# Editing a minibinder against a DUF4143 domain-containing protein

The binder covered a mostly helical surface of a bacterial DUF4143 domain-containing protein, where leucines, alanines and a tryptophan lay among polar and charged side chains. All structures and binding effects described here were computed, and none was measured in a laboratory.

Target sequence: MERHDISHPKALTDCVDHSLVSSVSSGILTNTGHLLENLVFTALRRLCPDISYYRTRGGREVDFIVTLRGRSRMLVQACESLAEPQTRKREISALSEAMEEQGLTDGTIVTRNEDERLETPGGVINILPAWRFLLELPESAE

Starting binder, 63 residues: DDEKAGDAFLNVMYFIVYAEKKYSKEELLKKAEQKVKEFNEKYGFSEESLKIIDKKIRIFIFN

Predicted starting complex, target first:
Amino acid sequence: MERHDISHPKALTDCVDHSLVSSVSSGILTNTGHLLENLVFTALRRLCPDISYYRTRGGREVDFIVTLRGRSRMLVQACESLAEPQTRKREISALSEAMEEQGLTDGTIVTRNEDERLETPGGVINILPAWRFLLELPESAE
Amino acid sequence: DDEKAGDAFLNVMYFIVYAEKKYSKEELLKKAEQKVKEFNEKYGFSEESLKIIDKKIRIFIFN
Repeated sequence: MERHDISHPKALTDCVDHSLVSSVSSGILTNTGHLLENLVFTALRRLCPDISYYRTRGGREVDFIVTLRGRSRMLVQACESLAEPQTRKREISALSEAMEEQGLTDGTIVTRNEDERLETPGGVINILPAWRFLLELPESAE
Repeated sequence: DDEKAGDAFLNVMYFIVYAEKKYSKEELLKKAEQKVKEFNEKYGFSEESLKIIDKKIRIFIFN
């Protein structure tokens, strides 16, 4: 079982830029996958400081591995859209591999608007729209 | 409808995350609440949805 100690995700570092903040502040919701990943990271970080980037033995990456208080460990991908078939396969394959390595039967992909429950041989992958994921998070570290 | 309320909430959450260094928390809350009001005027949300959105926005800003 391998989990890399990465202090913060690279994609989130790239997304936290003042010029990007100005674009989002103007109210334009463009297709910006890095912005969704940063939104999910920011929400999770406020609940759990032990958020990490995960890389499988096969070199595949999952955006977040996190443990929320009172809950089991979570693997979370952030992906604006799974409409493109190769993107969908890549995200699902990476998450499935990570679930197997971590001994988890659940994994989550946070998307802009997609809502789907995938049953795989290794467990359930929950594809959630970002608004629902954010609403389902605990309200505080309580 | 629920999808429109969810999309509005997500829009406001993006604003909060990417504007939080620009404004005080009080200013950020005021602006976020105004954005929710504007979305509600355009799309018409249920009172239950508005309560949930307003609560989550407040919690997210102030932690």

Binder helix 1 lay across target Leu35, Leu39, Trp131 and Leu134, while helix 3 met target Arg46, Leu135 and Glu139. A script made each candidate from the best design so far. Every edited residue belonged to the binder.

## Asp2 to Thr, Phe39 to Tyr

Asp2, in helix 1, grazed target Trp131, while Phe39, in helix 2, had no steady target contact. Predicted affinity rose, and both edits were kept. Thr2 packed against target Trp131, and Tyr39 stayed off the interface. Threonine's methyl group may have suited the indole ring better than a carboxylate did, though neither edit was tested alone.

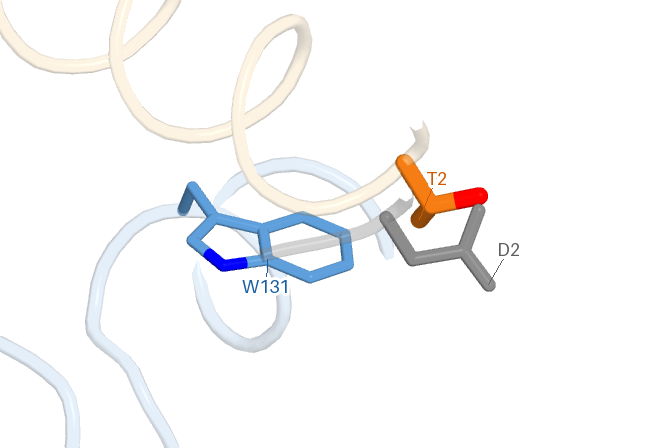
Asp2 to Thr beside target Trp131, with the old side chain gray, the new one orange and the target blue. Throughout, dashed lines are the polar contacts of just the one model drawn; the description keeps to bonds found in a majority of the models.

## Ile59 to Trp, Phe60 to Tyr

In helix 3, Ile59 rested on target Glu139. Phe60 lay against target Ala43 and Arg46, hydrogen-bonding to the latter through its own backbone. The pair raised predicted affinity and was carried forward.

In a shifted pose, Trp59 also reached target Arg46 and Leu47. Tyr60 added packing with target Leu134 and a hydrogen bond to its backbone. The broader ring and the added hydroxyl could both have helped.

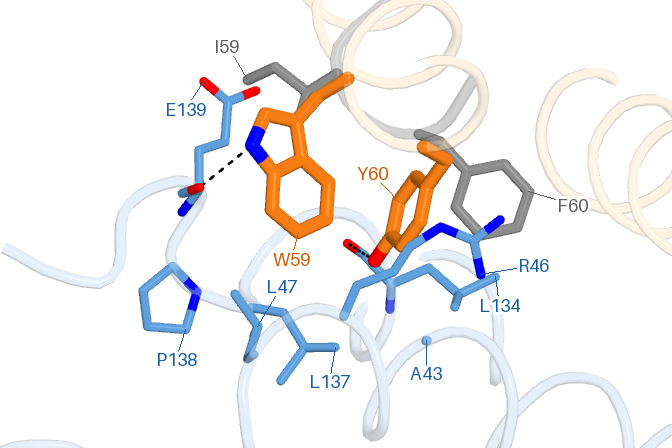
Ile59 to Trp and Phe60 to Tyr among target Ala43, Arg46, Leu47, Leu134 and Glu139.

## Lys21 to Arg, Lys56 to Arg, Tyr60 to Arg, Asn63 to Ser

Lys56, in helix 3, touched target Leu135 and Glu139 and bonded to the Leu137 backbone. Tyr60 spanned target Ala43, Arg46 and Leu134, terminal Asn63 brushed that arginine, and Lys21 had no lasting partner. Predicted affinity fell, so the candidate was dropped.

The binder moved, and Arg60 only skimmed target Leu39 and Thr42. New hydrogen bonds from Arg56 and Ser63 apparently could not offset losing the ring's packing and the salt bridge from binder Glu20 to target Arg46.

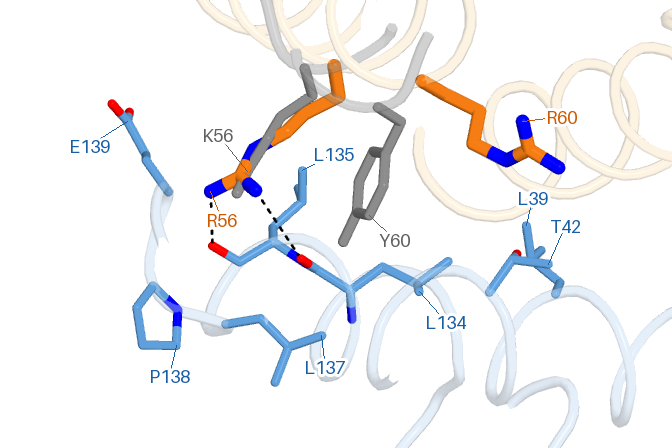
Lys56 to Arg and Tyr60 to Arg with target Leu39, Thr42, Leu134 and Leu135.

## Asn11 to Ile, Lys21 to Glu, Ile52 to Val, Trp59 to Ile

Asn11 and Lys21, in helix 1, lacked steady contacts. Ile52 met target Leu135, and Trp59 covered target Arg46, Leu47 and Glu139. These edits lowered predicted affinity and were discarded. Val52 held its contact, but Ile59 retained only target Glu139, and binder Glu20 lost its salt bridge as the pose changed. The smaller surface at position 59 was a plausible cause.

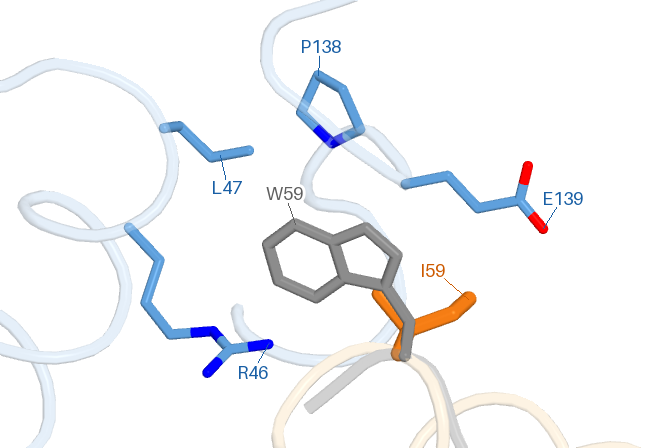
Trp59 to Ile near target Arg46, Leu47 and Glu139.

## Phe9 to Tyr, Lys56 to Asp

Phe9, in helix 1, sat against target Trp131, Leu134 and Leu135, while Lys56 engaged target Leu135, Leu137 and Glu139. Predicted affinity fell sharply, and neither edit was kept. The binder could not be placed reliably. A hydroxyl among hydrophobic residues, or a carboxylate near target Glu139, may have been unfavorable.

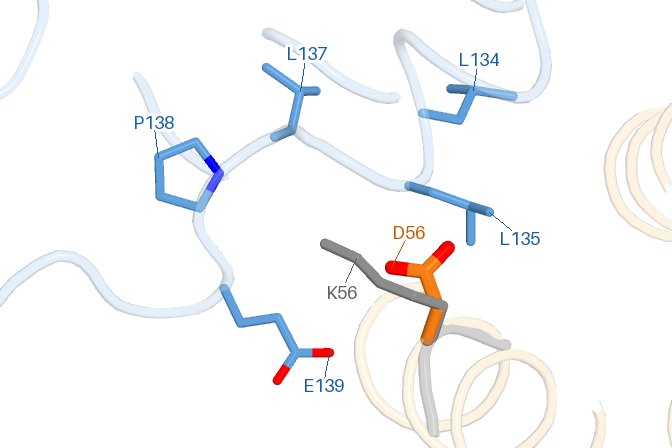
Lys56 to Asp, laid onto the earlier design's pose, near target Leu135, Leu137 and Glu139.

## Leu10 to Ile, Tyr14 to Leu, Tyr18 to Lys, Glu20 to Asp

Along helix 1, Leu10 touched target Ala130, Tyr14 covered target Leu35, Leu36 and Leu39, and Glu20 paired with target Arg46. Tyr18 had no steady contact at this stage. Predicted affinity was about unchanged, and the best design so far stood.

The binder repositioned, with Ile10 adding target Leu39, Arg112, Trp131 and Leu134. Leu14 lost target Leu36, and the shorter Asp20 formed no salt bridge. Gains and losses may have cancelled.

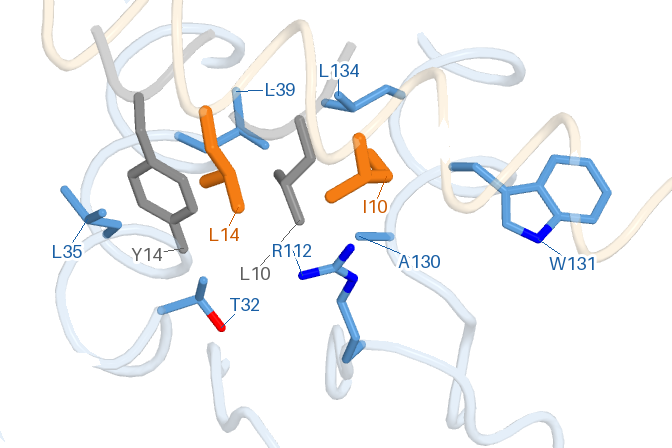
Leu10 to Ile and Tyr14 to Leu among target Leu35, Leu39, Ala130 and Trp131.

## Phe9 to Met, Tyr14 to Glu, Lys35 to His, Lys55 to Leu

Phe9 and Tyr14 occupied the hydrophobic patches around target Trp131 and Leu35, respectively. Lys55 grazed target Glu139, and Lys35, in helix 2, had no stable target partner. A steep fall in predicted affinity ruled the candidate out. No dependable pose emerged, but removing both rings and putting a charge beside leucines probably hurt.

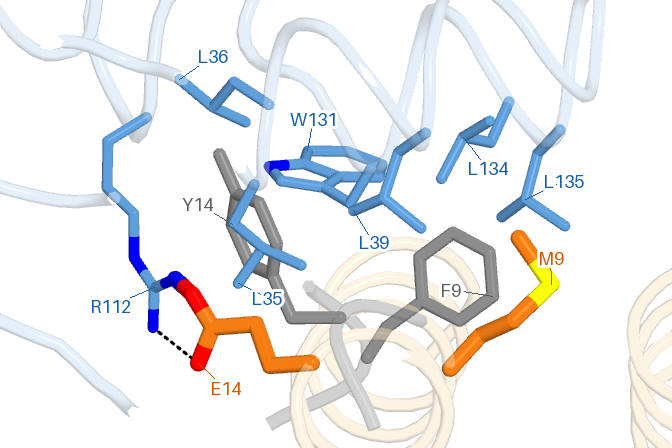
Phe9 to Met and Tyr14 to Glu with target Leu35, Leu39, Trp131 and Leu134.

## Val17 to Tyr, Lys55 to Arg

Val17, in helix 1, packed against target Thr42, while Lys55, in helix 3, scarcely reached target Glu139. Predicted affinity rose, making this the best design so far.

Tyr17 kept that contact and added packing and a hydrogen bond with target Asn38. Arg55 formed a salt bridge with target Glu139. Longer reach toward polar partners may have helped at either position.

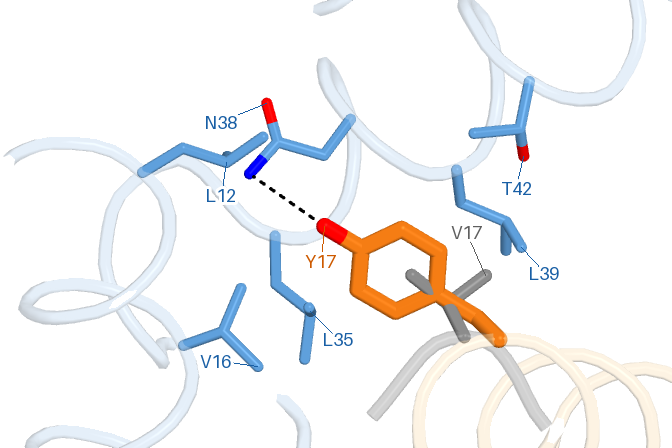
Val17 to Tyr beside target Asn38, Leu39 and Thr42.

## Asp1 to Leu, Phe9 to Tyr, Tyr17 to Arg, Tyr60 to Gln

Terminal Asp1 had no lasting contact. Phe9 and Tyr60 both reached target Leu134, and Tyr17 met target Asn38 and Thr42. The candidate was rejected after a large fall in predicted affinity.

In the altered pose, Leu1 found target Trp131 and Leu135, and Arg17 still bonded to target Asn38. However, neither Tyr9 nor Gln60 packed against target Leu134, and binder Glu20 lost its salt bridge. Reduced aromatic packing likely contributed.

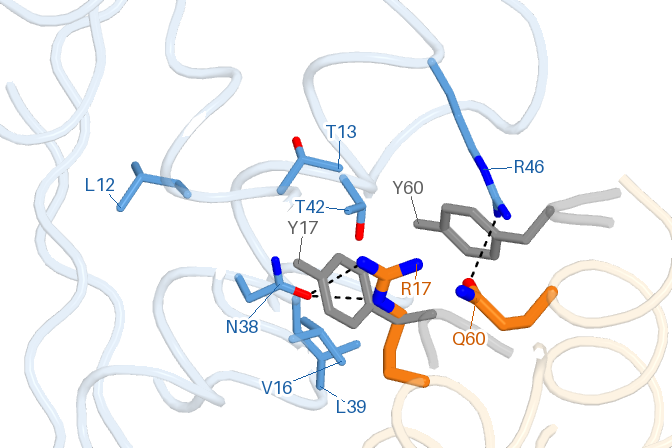
Tyr17 to Arg and Tyr60 to Gln near target Asn38, Thr42 and Arg46.

## Phe9 to Ile, Tyr18 to Arg

Phe9 contacted target Trp131, Leu134 and Leu135, whereas Tyr18 had no steady partner. Predicted affinity dropped steeply, and both edits were set aside. The pose moved, Ile9 missed target Leu134, and Arg18 gained no contact. A short, branched side chain may have filled the patch less well than a ring, although Arg18 could have shared the blame.

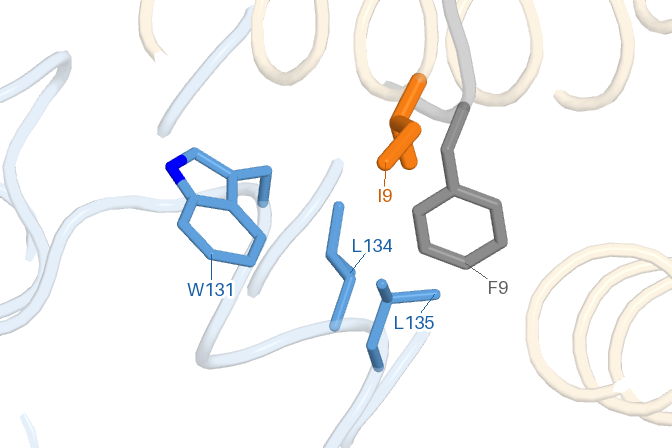
Phe9 to Ile with target Trp131, Leu134 and Leu135.

## Tyr14 to His, Tyr60 to Leu

Tyr14 now lay on target Leu29, Leu35 and Leu39, and Tyr60 linked target Ala43, Arg46 and Leu134. Replacing them cut predicted affinity severely, so both tyrosines stayed. The modelled placement was too uncertain to read. Histidine was perhaps too polar for the leucines, and leucine offered neither a ring nor a hydroxyl at position 60.

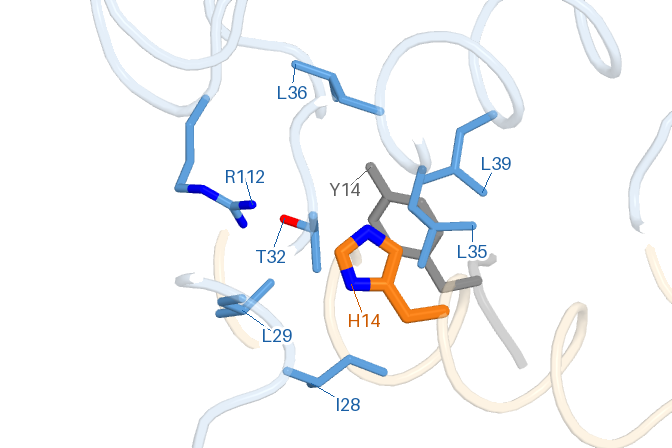
Tyr14 to His among target Leu29, Leu35 and Leu39.

## Tyr14 to Leu, Arg55 to Lys, Lys56 to Arg, Tyr60 to Phe

Tyr14 covered the same target leucines, Arg55 and Lys56 each formed a salt bridge with target Glu139, and Tyr60 bonded to the target Leu134 backbone. Predicted affinity declined, and nothing was carried forward.

After a shift, Leu14 held only target Leu39. Both salt bridges disappeared, as did the tyrosine's bond, although Arg56 gained bonds to the target backbone. Several modest losses may have added up.

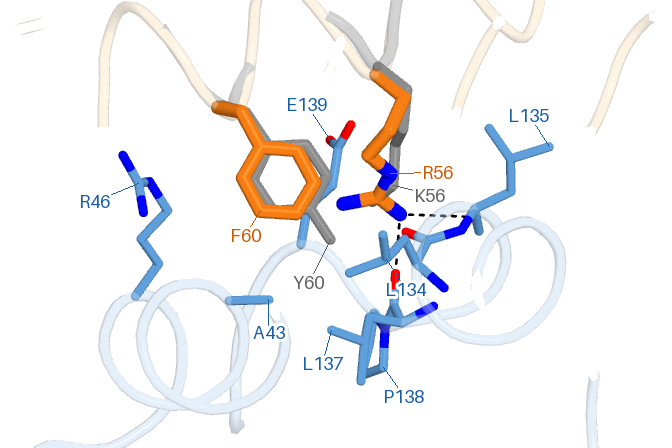
Lys56 to Arg and Tyr60 to Phe, with the old binder laid onto the new pose, near target Arg46, Leu134 and Glu139.

## Leu10 to Phe, Glu20 to Ser, Lys56 to His, Trp59 to Phe

Leu10 touched target Ala130. Glu20 and Lys56 paired with target Arg46 and Glu139, respectively, and Trp59 lay against both partners. Predicted affinity fell far below that of the best design so far, which was retained. With no trustworthy pose, crowding at position 10 and the loss of charge pairs remained only possible explanations.

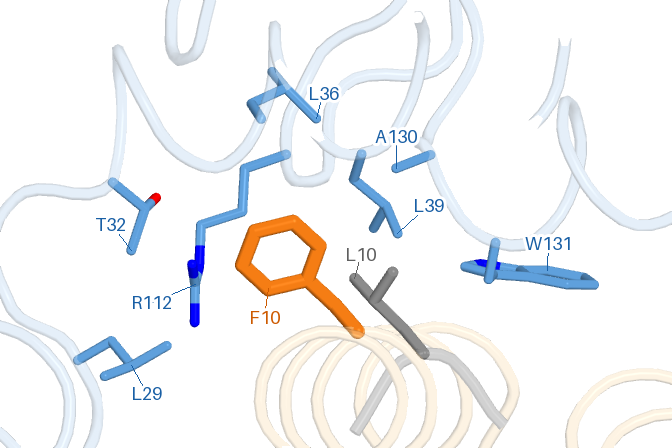
Leu10 to Phe near target Arg112, Ala130 and Trp131.

## Tyr18 to Asp, Glu20 to Lys

Tyr18 lacked a steady contact, while Glu20 formed its salt bridge with target Arg46. The edits brought predicted affinity down and were not kept. Asp18 found no partner, and Lys20 merely brushed target Thr42. Reversing the charge near the arginine probably cost more than was gained elsewhere, including a salt bridge from binder Asp7 to target Arg112.

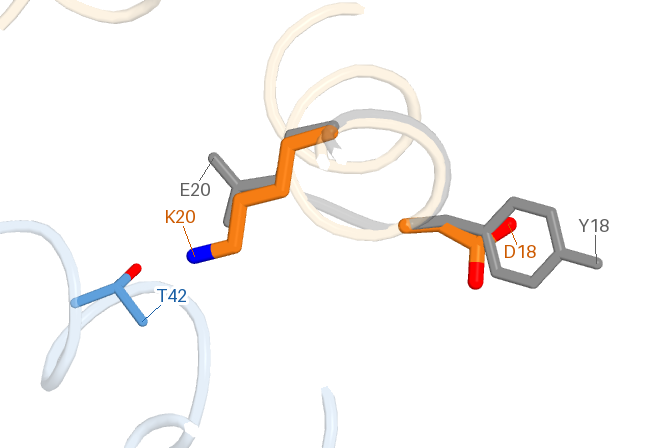
Tyr18 to Asp and Glu20 to Lys, with the old binder laid onto the new pose, near target Thr42.

## Asp7 to Gln, Tyr14 to Ile, Gln34 to Lys, Ile52 to Arg

Asp7, in helix 1, lightly touched target Asn113, and Ile52, in helix 3, now only grazed target Leu135. Tyr14 covered target Leu29, Leu35 and Leu39, while Gln34, in helix 2, had no stable contact. Predicted affinity rose, and all four edits were adopted.

Gln7 hydrogen-bonded to target Asn113, Arg52 packed against target Leu135, and Ile14 kept only target Leu35. As the pose shifted, binder Leu10, Tyr17 and Trp59 gained contacts, while binder Met13 lost packing and Tyr60 lost its bond to target Leu134. The smaller residue at 14 may have let the binder settle differently, but its effect was not isolated.

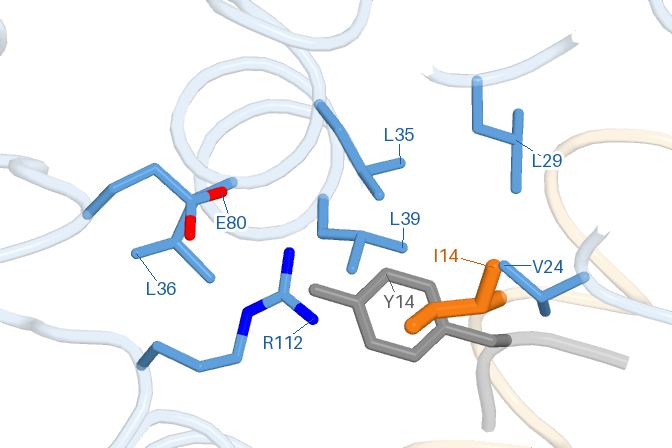
Tyr14 to Ile beside target Leu29, Leu35 and Leu39.

## Met13 to Ile, Ile14 to Phe, Ala19 to Val, Lys35 to Tyr

In helix 1, Met13 skimmed target Leu39 and Ile14 rested on target Leu35. Binder Ala19 and Lys35 had no steady partners. Predicted affinity fell heavily, and the candidate was discarded.

Ile13 reached target Leu134, and Phe14 added target Leu39. Yet the binder moved, separating its Phe9 from target Trp131 and breaking its Tyr17 bond to target Asn38. Local packing seemingly came at the expense of neighboring contacts.

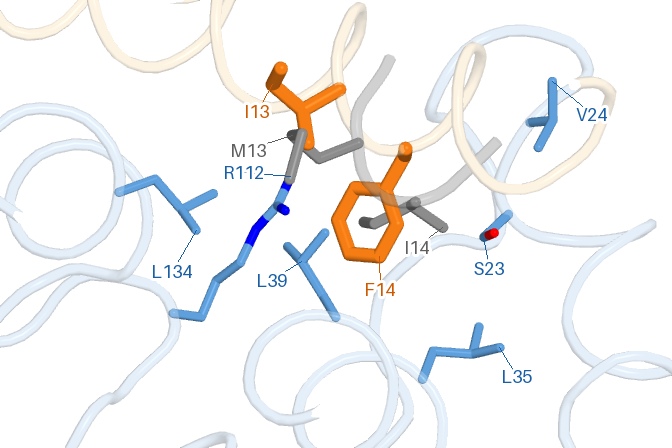
Met13 to Ile and Ile14 to Phe with target Leu35, Leu39 and Leu134.

## The overall best design

The best design combined Thr2, Gln7, Ile14, Tyr17, Lys34, Tyr39, Arg52, Arg55, Trp59 and Tyr60. Its predicted affinity was far above the starting binder's, and its interface was modelled with confidence.

Final sequence: DTEKAGQAFLNVMIFIYYAEKKYSKEELLKKAEKKVKEYNEKYGFSEESLKRIDRKIRWYIFN

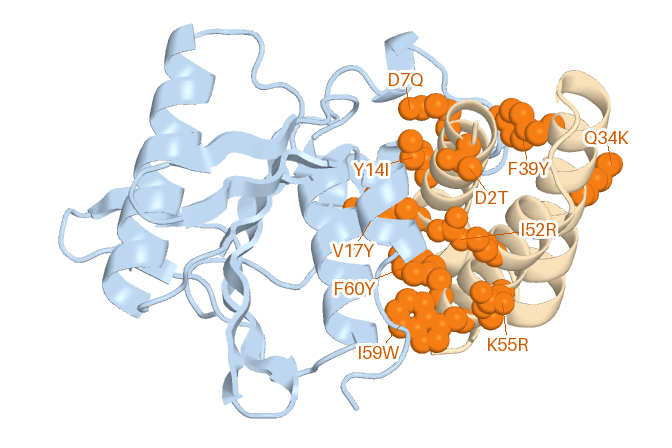
The final complex, with the target pale blue, the binder pale orange and side chains that differ from the start as orange spheres.

## What this target wants from a binder

On helix 1, the predictions favored Phe9 against target Trp131, Leu134 and Leu135, with aliphatic residues at binder positions 10 and 14 meeting target Ala130 and Leu35. Tyr17 supplied a ring and a hydrogen bond for target Asn38. In the final pose, Gln7 bonded to target Asn113, and Tyr18 covered target Leu12, Leu29 and Leu35.

Around target Arg46, the predictions favored the large aromatics Trp59 and Tyr60 from helix 3, together with the acidic Glu20. Lys56 offered a positive charge to target Glu139 and a hydrogen bond to the Leu137 backbone, while Arg52 added packing against target Leu135.

The predictions disfavored candidates that replaced binder Phe9, Lys56 or Tyr60, shrank Trp59, reversed the charge at 20, or put Glu, His or Phe at 14. Because edits always came in groups, these preferences remained inferences. New contacts often accompanied lower predicted affinity when established ones were lost.